# Shaping a helical minibinder against archaeal Cas2

A binding site built largely from β-strands poses a chemical problem: greasy side chains, charged groups and backbone amides lie close together, and a partner must cover the first without stranding the others away from water. The target here, the archaeal CRISPR-associated endoribonuclease Cas2, presents such a surface to a 70-residue minibinder.

Target sequence: MYLIIVYDVGVERLDAVRQYLKTQLTWIQNSVFEGPATPSQLAAIKKTLSELIDKTNDSIIFYILRNKKVMKKKTLGVTKGTISNIL

Starting binder: DEEDDEEFTEEEREFFRENPRFNGRLAFVDFVERVAEEADDGEDRDDLRDFLRDLRRFIRSRRAAARARQ

This is the structural model for those sequences.
Amino acid sequence: MYLIIVYDVGVERLDAVRQYLKTQLTWIQNSVFEGPATPSQLAAIKKTLSELIDKTNDSIIFYILRNKKVMKKKTLGVTKGTISNIL
Amino acid sequence: DEEDDEEFTEEEREFFRENPRFNGRLAFVDFVERVAEEADDGEDRDDLRDFLRDLRRFIRSRRAAARARQ
């Protein structure tokens, strides 16, 4: 699967989230990471992020693609593989 | 606020410049728009347009929440 993570995290937690995601995914730009992931890796990322954020003030959206071809303009069935989670 | 404009307004852009947590989201919206416009398949384009709408709504809702705490 291919992940896109967009987050909205307070400045006091921003560096911790950013540094963790740099170990897992590719930084695209401020507050946006993307990359290939397995189901096990996605679960670990969700767990770690849930430990790093303040669920009252922070929010994360996870977008799941079949693969990165959709993002690189290759023909691809982006069907029911798209999932958005807001924390 | 001026959230119903498809592009972010100048007021929104100023807010994003003053609030680093929003800084990269404008560029990412532009990127997703470009990918959607160049999509080979109508279903892919529609899916990317849905993502784009969710993303703009997410960003605007977070701006509104931040302003409400002020």

All structures and changes in binding are computed, not measured. Each variant is made from the best design so far, called the reference, and compared with it. Substitutions are always in the binder.

## p.Asp47Glu + p.Leu48Tyr + p.Arg69His

These substitutions alter helix 3 of the starting design, which has no reliable docking position and hence no assignable contacts. They yield a binder predicted to grip the target less firmly than the reference. Its placement is also uncertain, so contacts cannot explain the decline.

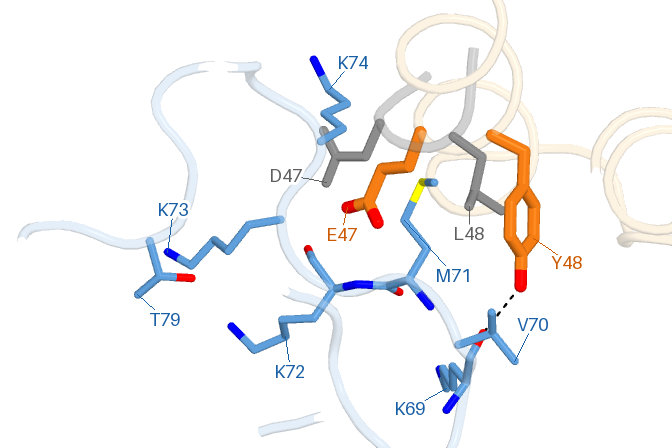
p.Asp47Glu and p.Leu48Tyr near target Val70 and Met71, with old side chains gray, new ones orange and target residues blue. In every panel, a dashed line is a polar contact in that particular model; the text follows the consensus of the predictions, so the two can differ.

## p.Asp41Glu

This substitution lengthens an acidic loop residue with no known partner. The result is a looser predicted binder than the reference. The model still settles on no position, leaving the cause open.

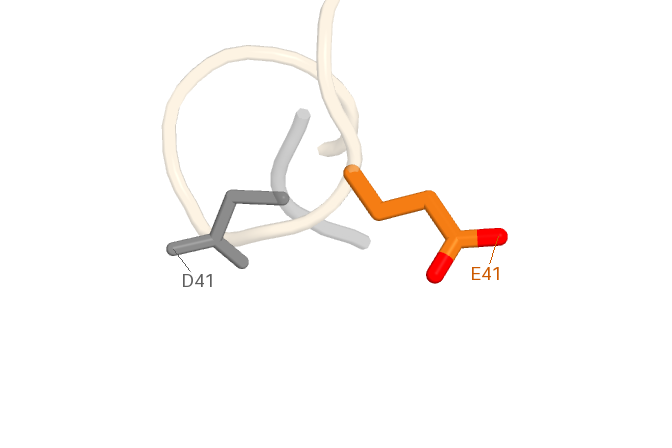
p.Asp41Glu, with the old binder overlaid on the new pose and no target residue near enough to draw.

## p.Asp47Ile + p.Arg62Lys

Helix 3 trades an acid for a hydrocarbon and one base for another, neither with established contacts. The binding outlook is likely negative. Again, there is no dependable interface to interpret.

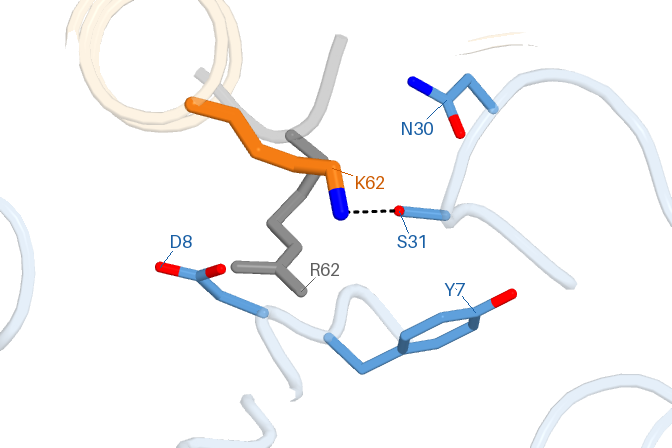
p.Arg62Lys near target Tyr7 and Asp8, with the old binder overlaid on the new pose.

## p.Glu43Arg + p.Asp47Glu + p.Phe51Leu

Three positions along one face of the still unplaced helix 3 change together. They yield a binder predicted to grip far more firmly, and it becomes the reference.

A defined interface appears. Binder Glu47 lies against target Leu65, Arg66 and Val70, forming both a salt bridge and a backbone hydrogen bond with Arg66. Binder Leu51 packs against target Ile4 and Tyr63, with a backbone hydrogen bond to the latter. Binder Arg43 rests against target Arg66 despite their like charges. A polar anchor beside a hydrophobic one plausibly fixes the helix, but no substitution earns sole credit: Glu47 also appeared in the first variant.

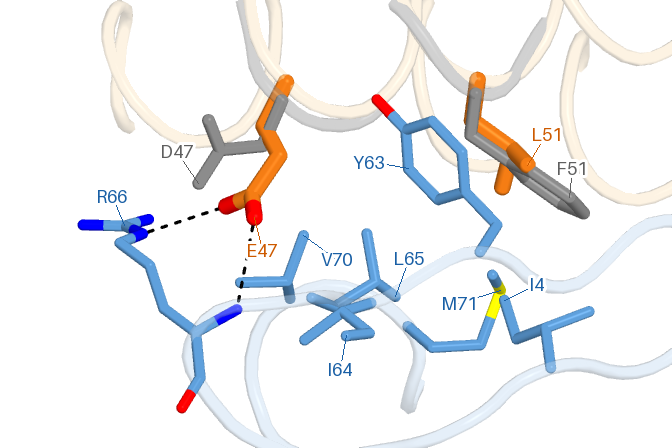
p.Asp47Glu and p.Phe51Leu near target Ile4, Tyr63 and Arg66, with the old binder overlaid on the new pose.

## p.Leu48Val

Leu48, in helix 3, packs against target Val70. Shortening it to valine gives a much looser predicted binder, with no trustworthy placement. Valine reaches less far and its β-branch suits helices poorly; either could explain why one lost carbon costs so much.

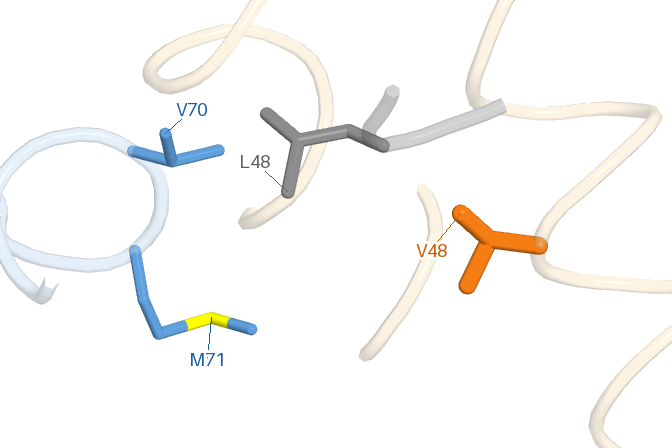
p.Leu48Val near target Val70 and Met71, overlaid on the earlier pose.

## p.Gly24Ile + p.Leu51Met

Gly24, in helix 2, grazes target Gln29, Asn30 and Val32, while Leu51 meets target Ile4 and Tyr63. The binding outlook is likely strongly negative.

Binder Ile24 gains packing on target Asn30 and a backbone hydrogen bond to Gln29. Met51 keeps leucine's partners but loses the hydrogen bond. Elsewhere, binder Arg25 leaves target Val6, and binder Phe28 shifts from target Ile28 to Gln29. The added bulk may displace helix 2.

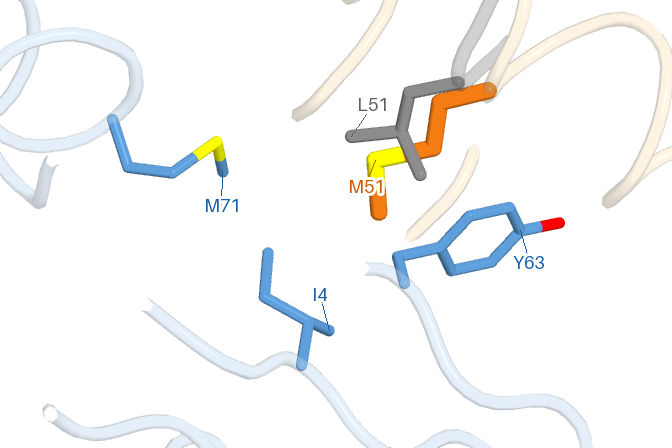
p.Leu51Met beside target Ile4, Tyr63 and Met71.

## p.Phe28His + p.Asp54Gly + p.Leu55Ile

Phe28, in helix 2, contacts target Ile4, Val6, Ile28, Val32 and Met71. In helix 3, Asp54 touches target Tyr63 and Leu55 touches target Val6. Replacing all three yields a binder predicted to grip far less firmly, and the docking becomes uncertain. Histidine is probably too polar for this greasy patch, while glycine may weaken the helix.

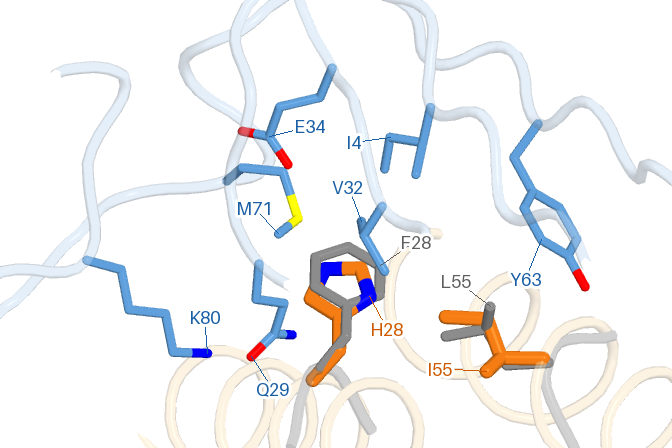
p.Phe28His and p.Leu55Ile with target Ile4, Val32, Glu34 and Tyr63.

## p.Arg25Tyr + p.Glu38Ile

In helix 2, Arg25 packs on target Val6 and forms a salt bridge with target Asp8; Glu38 leans on target Lys73. The doubly substituted protein is a much looser predicted binder.

Tyr25 packs on target Val6 and Tyr7 and hydrogen-bonds to the Tyr7 backbone, but the salt bridge is gone. Ile38 finds no steady partner, and binder Phe28 loses target Val6. The rigid ring may disturb neighboring packing, though either substitution could be responsible.

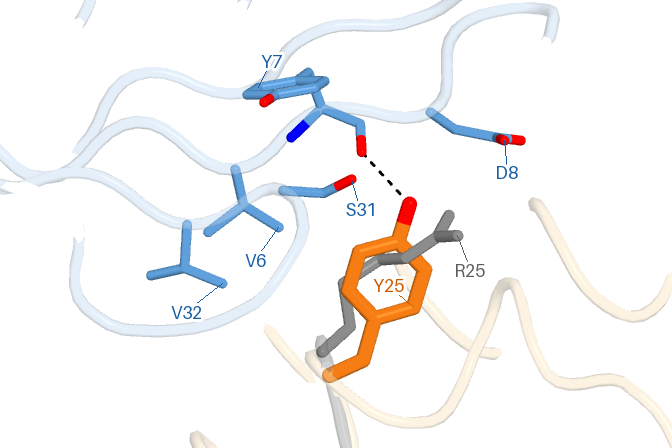
p.Arg25Tyr beside target Val6, Tyr7 and Asp8.

## p.Asp54Glu

Asp54 rests against target Tyr63, and glutamate extends it by one methylene. The binding outlook is likely positive, and this variant becomes the reference. Glu54 has the same partner, so contacts alone do not explain the gain. Glutamate's greater helix propensity, or a better fit against the ring, may contribute.

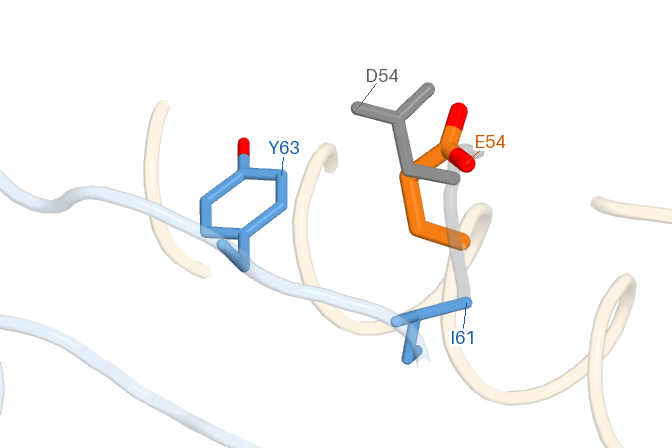
p.Asp54Glu beside target Ile61 and Tyr63.

## p.Ala27Phe + p.Leu51Phe

Ala27, in helix 2, brushes target Gln29, and Leu51 packs on target Tyr63. Two phenylalanines yield a binder predicted to grip far less firmly.

Phe27 still only brushes its neighbor, while Phe51 adds target Ile4 and a backbone hydrogen bond to Tyr63. However, binder Phe28 loses target Ile4 and Ile28, and binder Arg25 loses target Val6. New contacts along helix 2 apparently cannot compensate for crowding it off the hydrophobic patch.

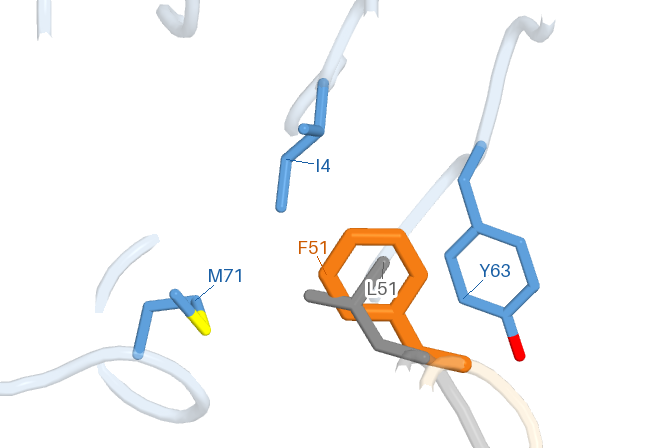
p.Leu51Phe beside target Ile4, Tyr63 and Met71.

## p.Arg21Asn + p.Glu47Ala + p.Leu48Val + p.Leu51Ser

Arg21, in helix 2, pairs with target Asp8. Glu47 holds target Arg66, Leu48 covers target Val70 and Met71, and Leu51 meets target Tyr63. Shrinking all four gives a much looser predicted binder that cannot be placed reliably. Helix 3 probably loses both polar and hydrophobic anchorage, and p.Leu48Val was already damaging alone.

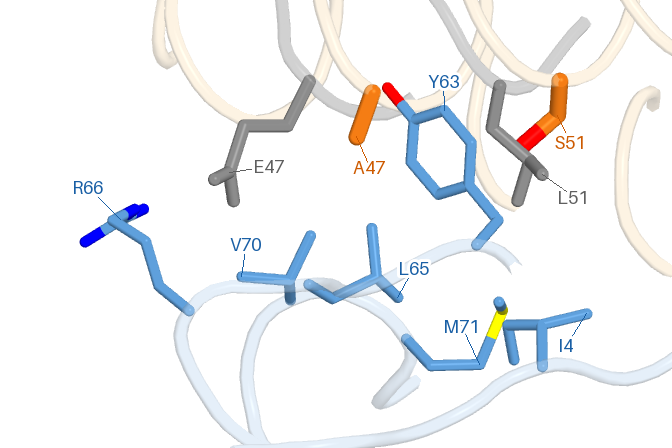
p.Glu47Ala and p.Leu51Ser near target Tyr63, Arg66 and Val70, overlaid on the earlier pose.

## p.Arg43Met + p.Asp44Glu + p.Glu47Gln + p.Leu51Met

Binder Arg43, Asp44 and Glu47 surround target Arg66, both acids forming salt bridges, while Leu51 touches target Tyr63. The binding outlook is likely strongly negative, and no dependable pose remains. Neutralizing position 47 while lengthening position 44 may dismantle the charge pairing, although Met51 could also contribute.

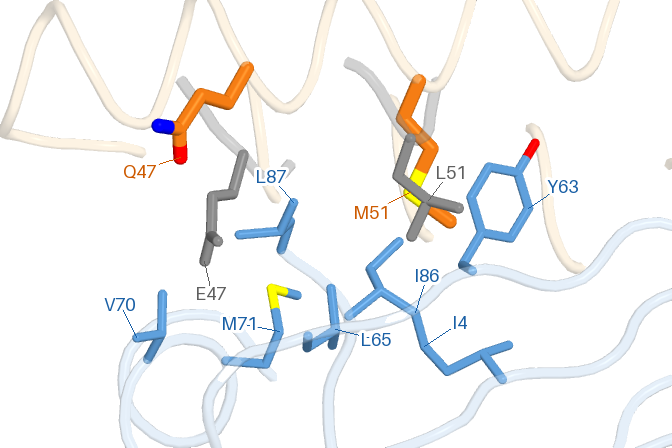
p.Glu47Gln and p.Leu51Met with target Ile4, Tyr63, Leu65 and Val70.

## p.Phe28Arg + p.Leu48Tyr

Phe28 covers target Ile4, Val6, Ile28 and Val32; Leu48 covers target Val70 and Met71. The substitutions yield a binder predicted to grip far less firmly, without a settled position. Burying arginine among hydrocarbons is costly, and tyrosine may be too large for leucine's place.

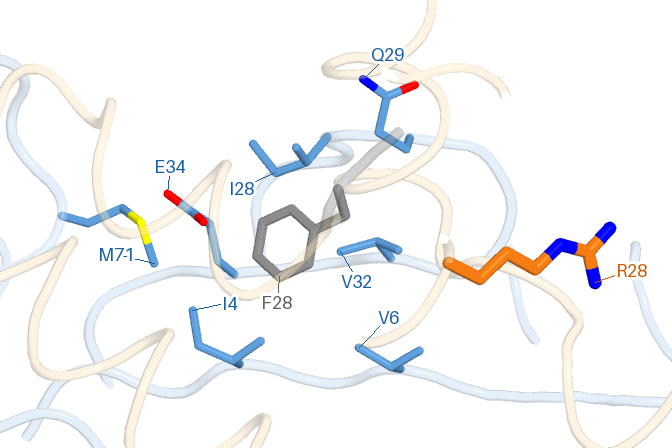
p.Phe28Arg near target Ile4, Val6, Ile28 and Val32, overlaid on the earlier pose.

## p.Arg25Ile + p.Asp40Glu + p.Asp44Asn

Arg25 and Asp44 form salt bridges with target Asp8 and Arg66, respectively, and loop residue Asp40 grazes target Lys74. The variant is predicted to be about as tight a binder as the reference, which is retained.

Ile25 packs on target Val6 and Ser31, Asn44 hydrogen-bonds to target Arg66 while still touching Val70, and Glu40 has no steady contact. Binder Arg21 and Phe22 now pack on target Asp8. Both salt bridges thus seem replaceable, so losing the one at position 25 probably does not alone explain the Tyr25 variant.

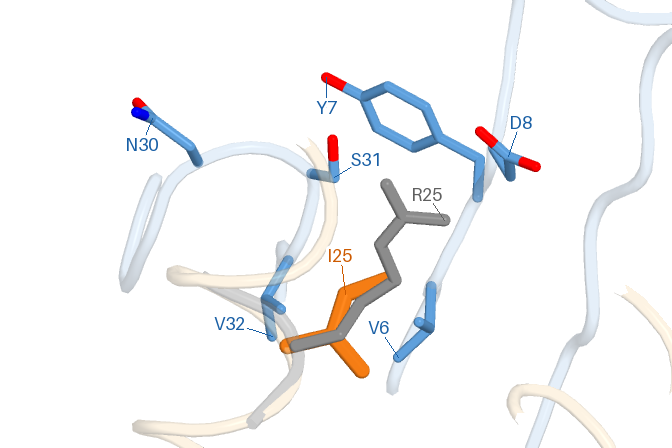
p.Arg25Ile beside target Val6, Asp8 and Ser31.

## p.Glu38Asn + p.Arg43Lys

Glu38 lightly touches target Lys73 and Lys74, while Arg43 packs against target Arg66. The binding outlook is likely negative. Asn38 grazes only Lys74, Lys43 scarcely reaches Arg66, and binder Leu48 loses target Met71. Lysine may keep arginine's repulsion without its packing, and asparagine gives up attraction to the target's lysines.

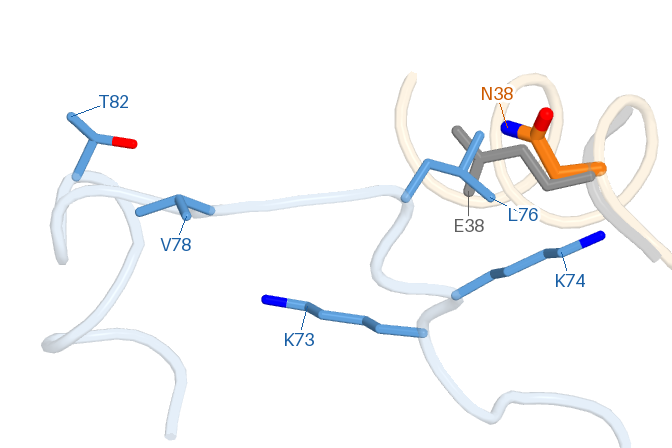
p.Glu38Asn near target Lys73 and Lys74.

## p.Glu7Pro + p.Phe28Tyr + p.Asp40Glu + p.Asp50Ser

Phe28 sits on the target's hydrophobic patch. Loop residue Glu7 has no steady partner, while Asp40 and, in helix 3, Asp50 skim target Lys74 and Tyr63, respectively. The four substitutions yield a binder predicted to grip more firmly, and all enter the reference.

Tyr28 keeps target Ile4, Ile28 and Val32, loses Val6, and hydrogen-bonds to target Glu34. Pro7, Glu40 and Ser50 make little or no contact. Binder Glu38 gains a salt bridge to target Lys73, and binder Leu51 regains target Ile4. A ring with a satisfied hydroxyl is an attractive explanation, but it is not tested alone.

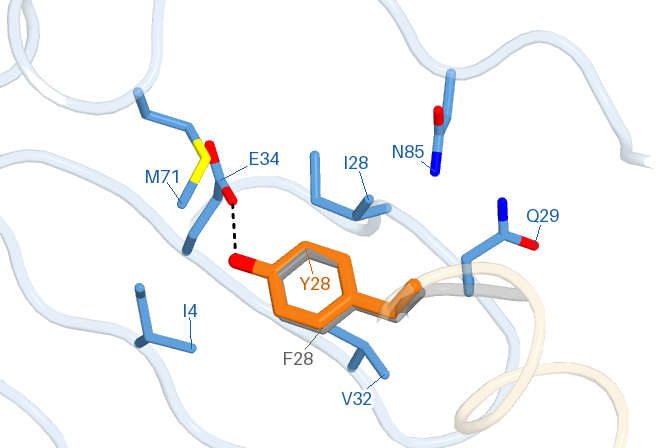
p.Phe28Tyr among target Ile4, Ile28, Val32 and Glu34.

## p.Phe31Ile + p.Leu48Ile + p.Arg62Ile

Phe31, in helix 2, packs on target Met71 and Ile86, and Leu48 on target Val70 and Met71. Arg62, in helix 3, touches target Ser59, pairs with Asp8 and hydrogen-bonds to the Asn57 backbone. Three isoleucines give a much looser predicted binder.

Ile31 merely brushes target Gln29, Ile48 keeps only Val70, and Ile62 has no steady contact. The salt bridges from binder Glu38 and Asp44 also vanish. Losing Arg62's network and again placing a β-branched residue at 48 are plausible causes.

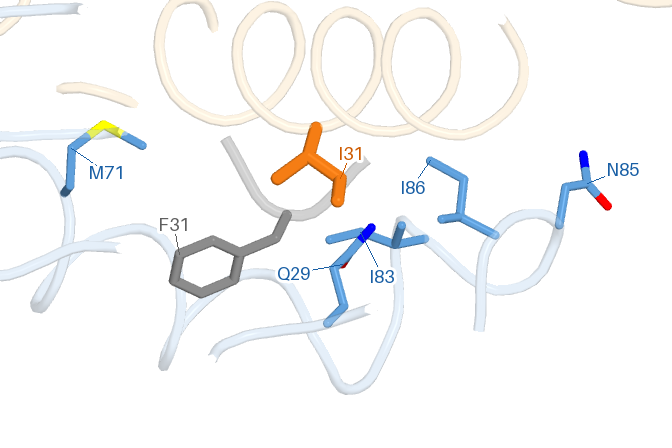
p.Phe31Ile with target Gln29, Met71 and Ile86.

## p.Arg21Gln + p.Phe31Glu

Arg21 forms a salt bridge with target Asp8, and Phe31 lies on target Met71 and Ile86. The binding outlook is likely positive, and both substitutions are carried forward.

Gln21 has no steady contact, while Glu31 packs on target Lys73, which loses its salt bridge to binder Glu38. Binder Tyr28 regains target Val6, and binder Arg25 hydrogen-bonds to the target Tyr7 backbone. Helix 2 may seat better, with an acid suiting the nearby lysine. The ring at 31 appears dispensable, which points toward the other substitutions in the preceding variant.

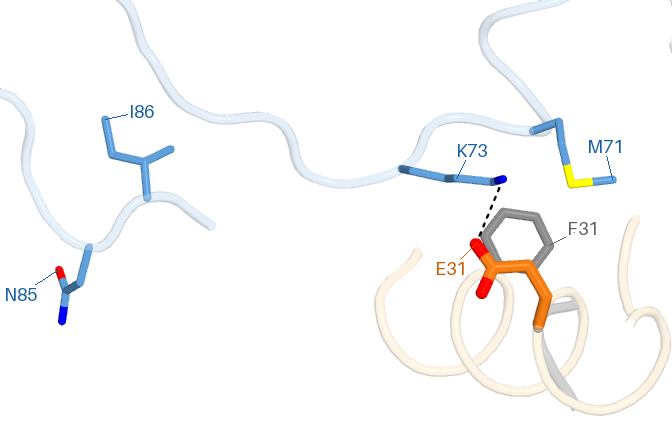
p.Phe31Glu near target Met71, Lys73 and Ile86.

## p.Tyr28Pro + p.Asp44Asn + p.Leu48Phe + p.Glu54Leu

Tyr28 spans the target's hydrophobic patch and Glu34, Asp44 pairs with target Arg66, Leu48 covers target Val70 and Met71, and Glu54 meets target Tyr63. Replacing them yields a binder predicted to grip far less firmly, with no credible docking position. Proline removes the ring and probably distorts helix 2, while phenylalanine may crowd position 48. Asn44, tolerated earlier, is a less likely cause.

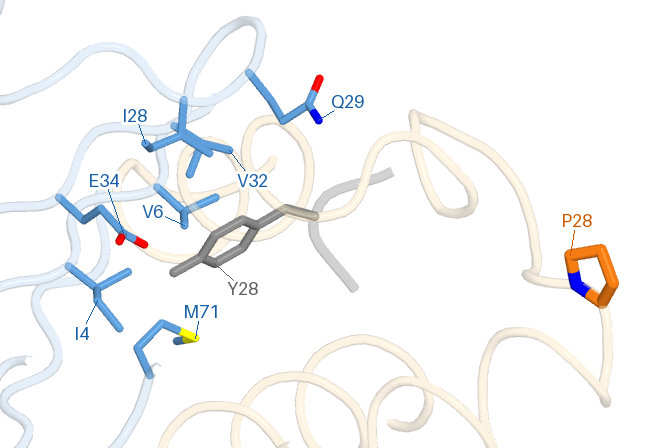
p.Tyr28Pro near target Ile4, Val6, Ile28 and Glu34, overlaid on the earlier pose.

## The resulting design

The best design is the p.Arg21Gln + p.Phe31Glu variant, which inherits p.Glu7Pro, p.Phe28Tyr, p.Asp40Glu, p.Glu43Arg, p.Asp47Glu, p.Asp50Ser, p.Phe51Leu and p.Asp54Glu. Its interface is confidently modelled, and its predicted binding far exceeds that of the start.

Final binder: DEEDDEPFTEEEREFFRENPQFNGRLAYVDEVERVAEEAEDGRDRDELRSLLRELRRFIRSRRAAARARQ

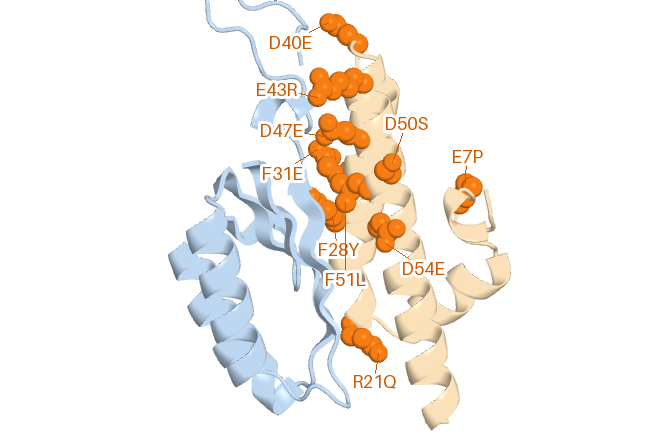
The final complex, with the target pale blue, the binder pale orange and side chains that differ from the start as orange spheres.

## What this target wants

The predictions favor two helices sharing a hydrophobic center. Binder position 28 suits a large aromatic ring over target Ile4, Val6, Ile28 and Val32, with tyrosine also reaching target Glu34. Leucine is favored at 48, against target Val70 and Met71, and at 51, against target Ile4 and Tyr63. Binder Val32 and Val35 cover target Met71, Leu55 meets target Val6, and Phe58 spans target residues 6–8 and 59–61, though none of these is tested alone.

Around that center, the models favor glutamate at 47 for target Arg66, at 54 against target Tyr63 and at 31 near target Lys73, with arginine at 62 for target Asp8. The salt bridges from binder positions 21, 25 and 44 appear negotiable.

The predictions disfavor shortened, β-branched or aromatic replacements for binder Leu48, and histidine, arginine or proline at 28. Variants with extra bulk at 24, 27 or 51 also fare poorly, though always with several changes at once. Added contacts seem of little use when they pull the central ring off the hydrophobic patch.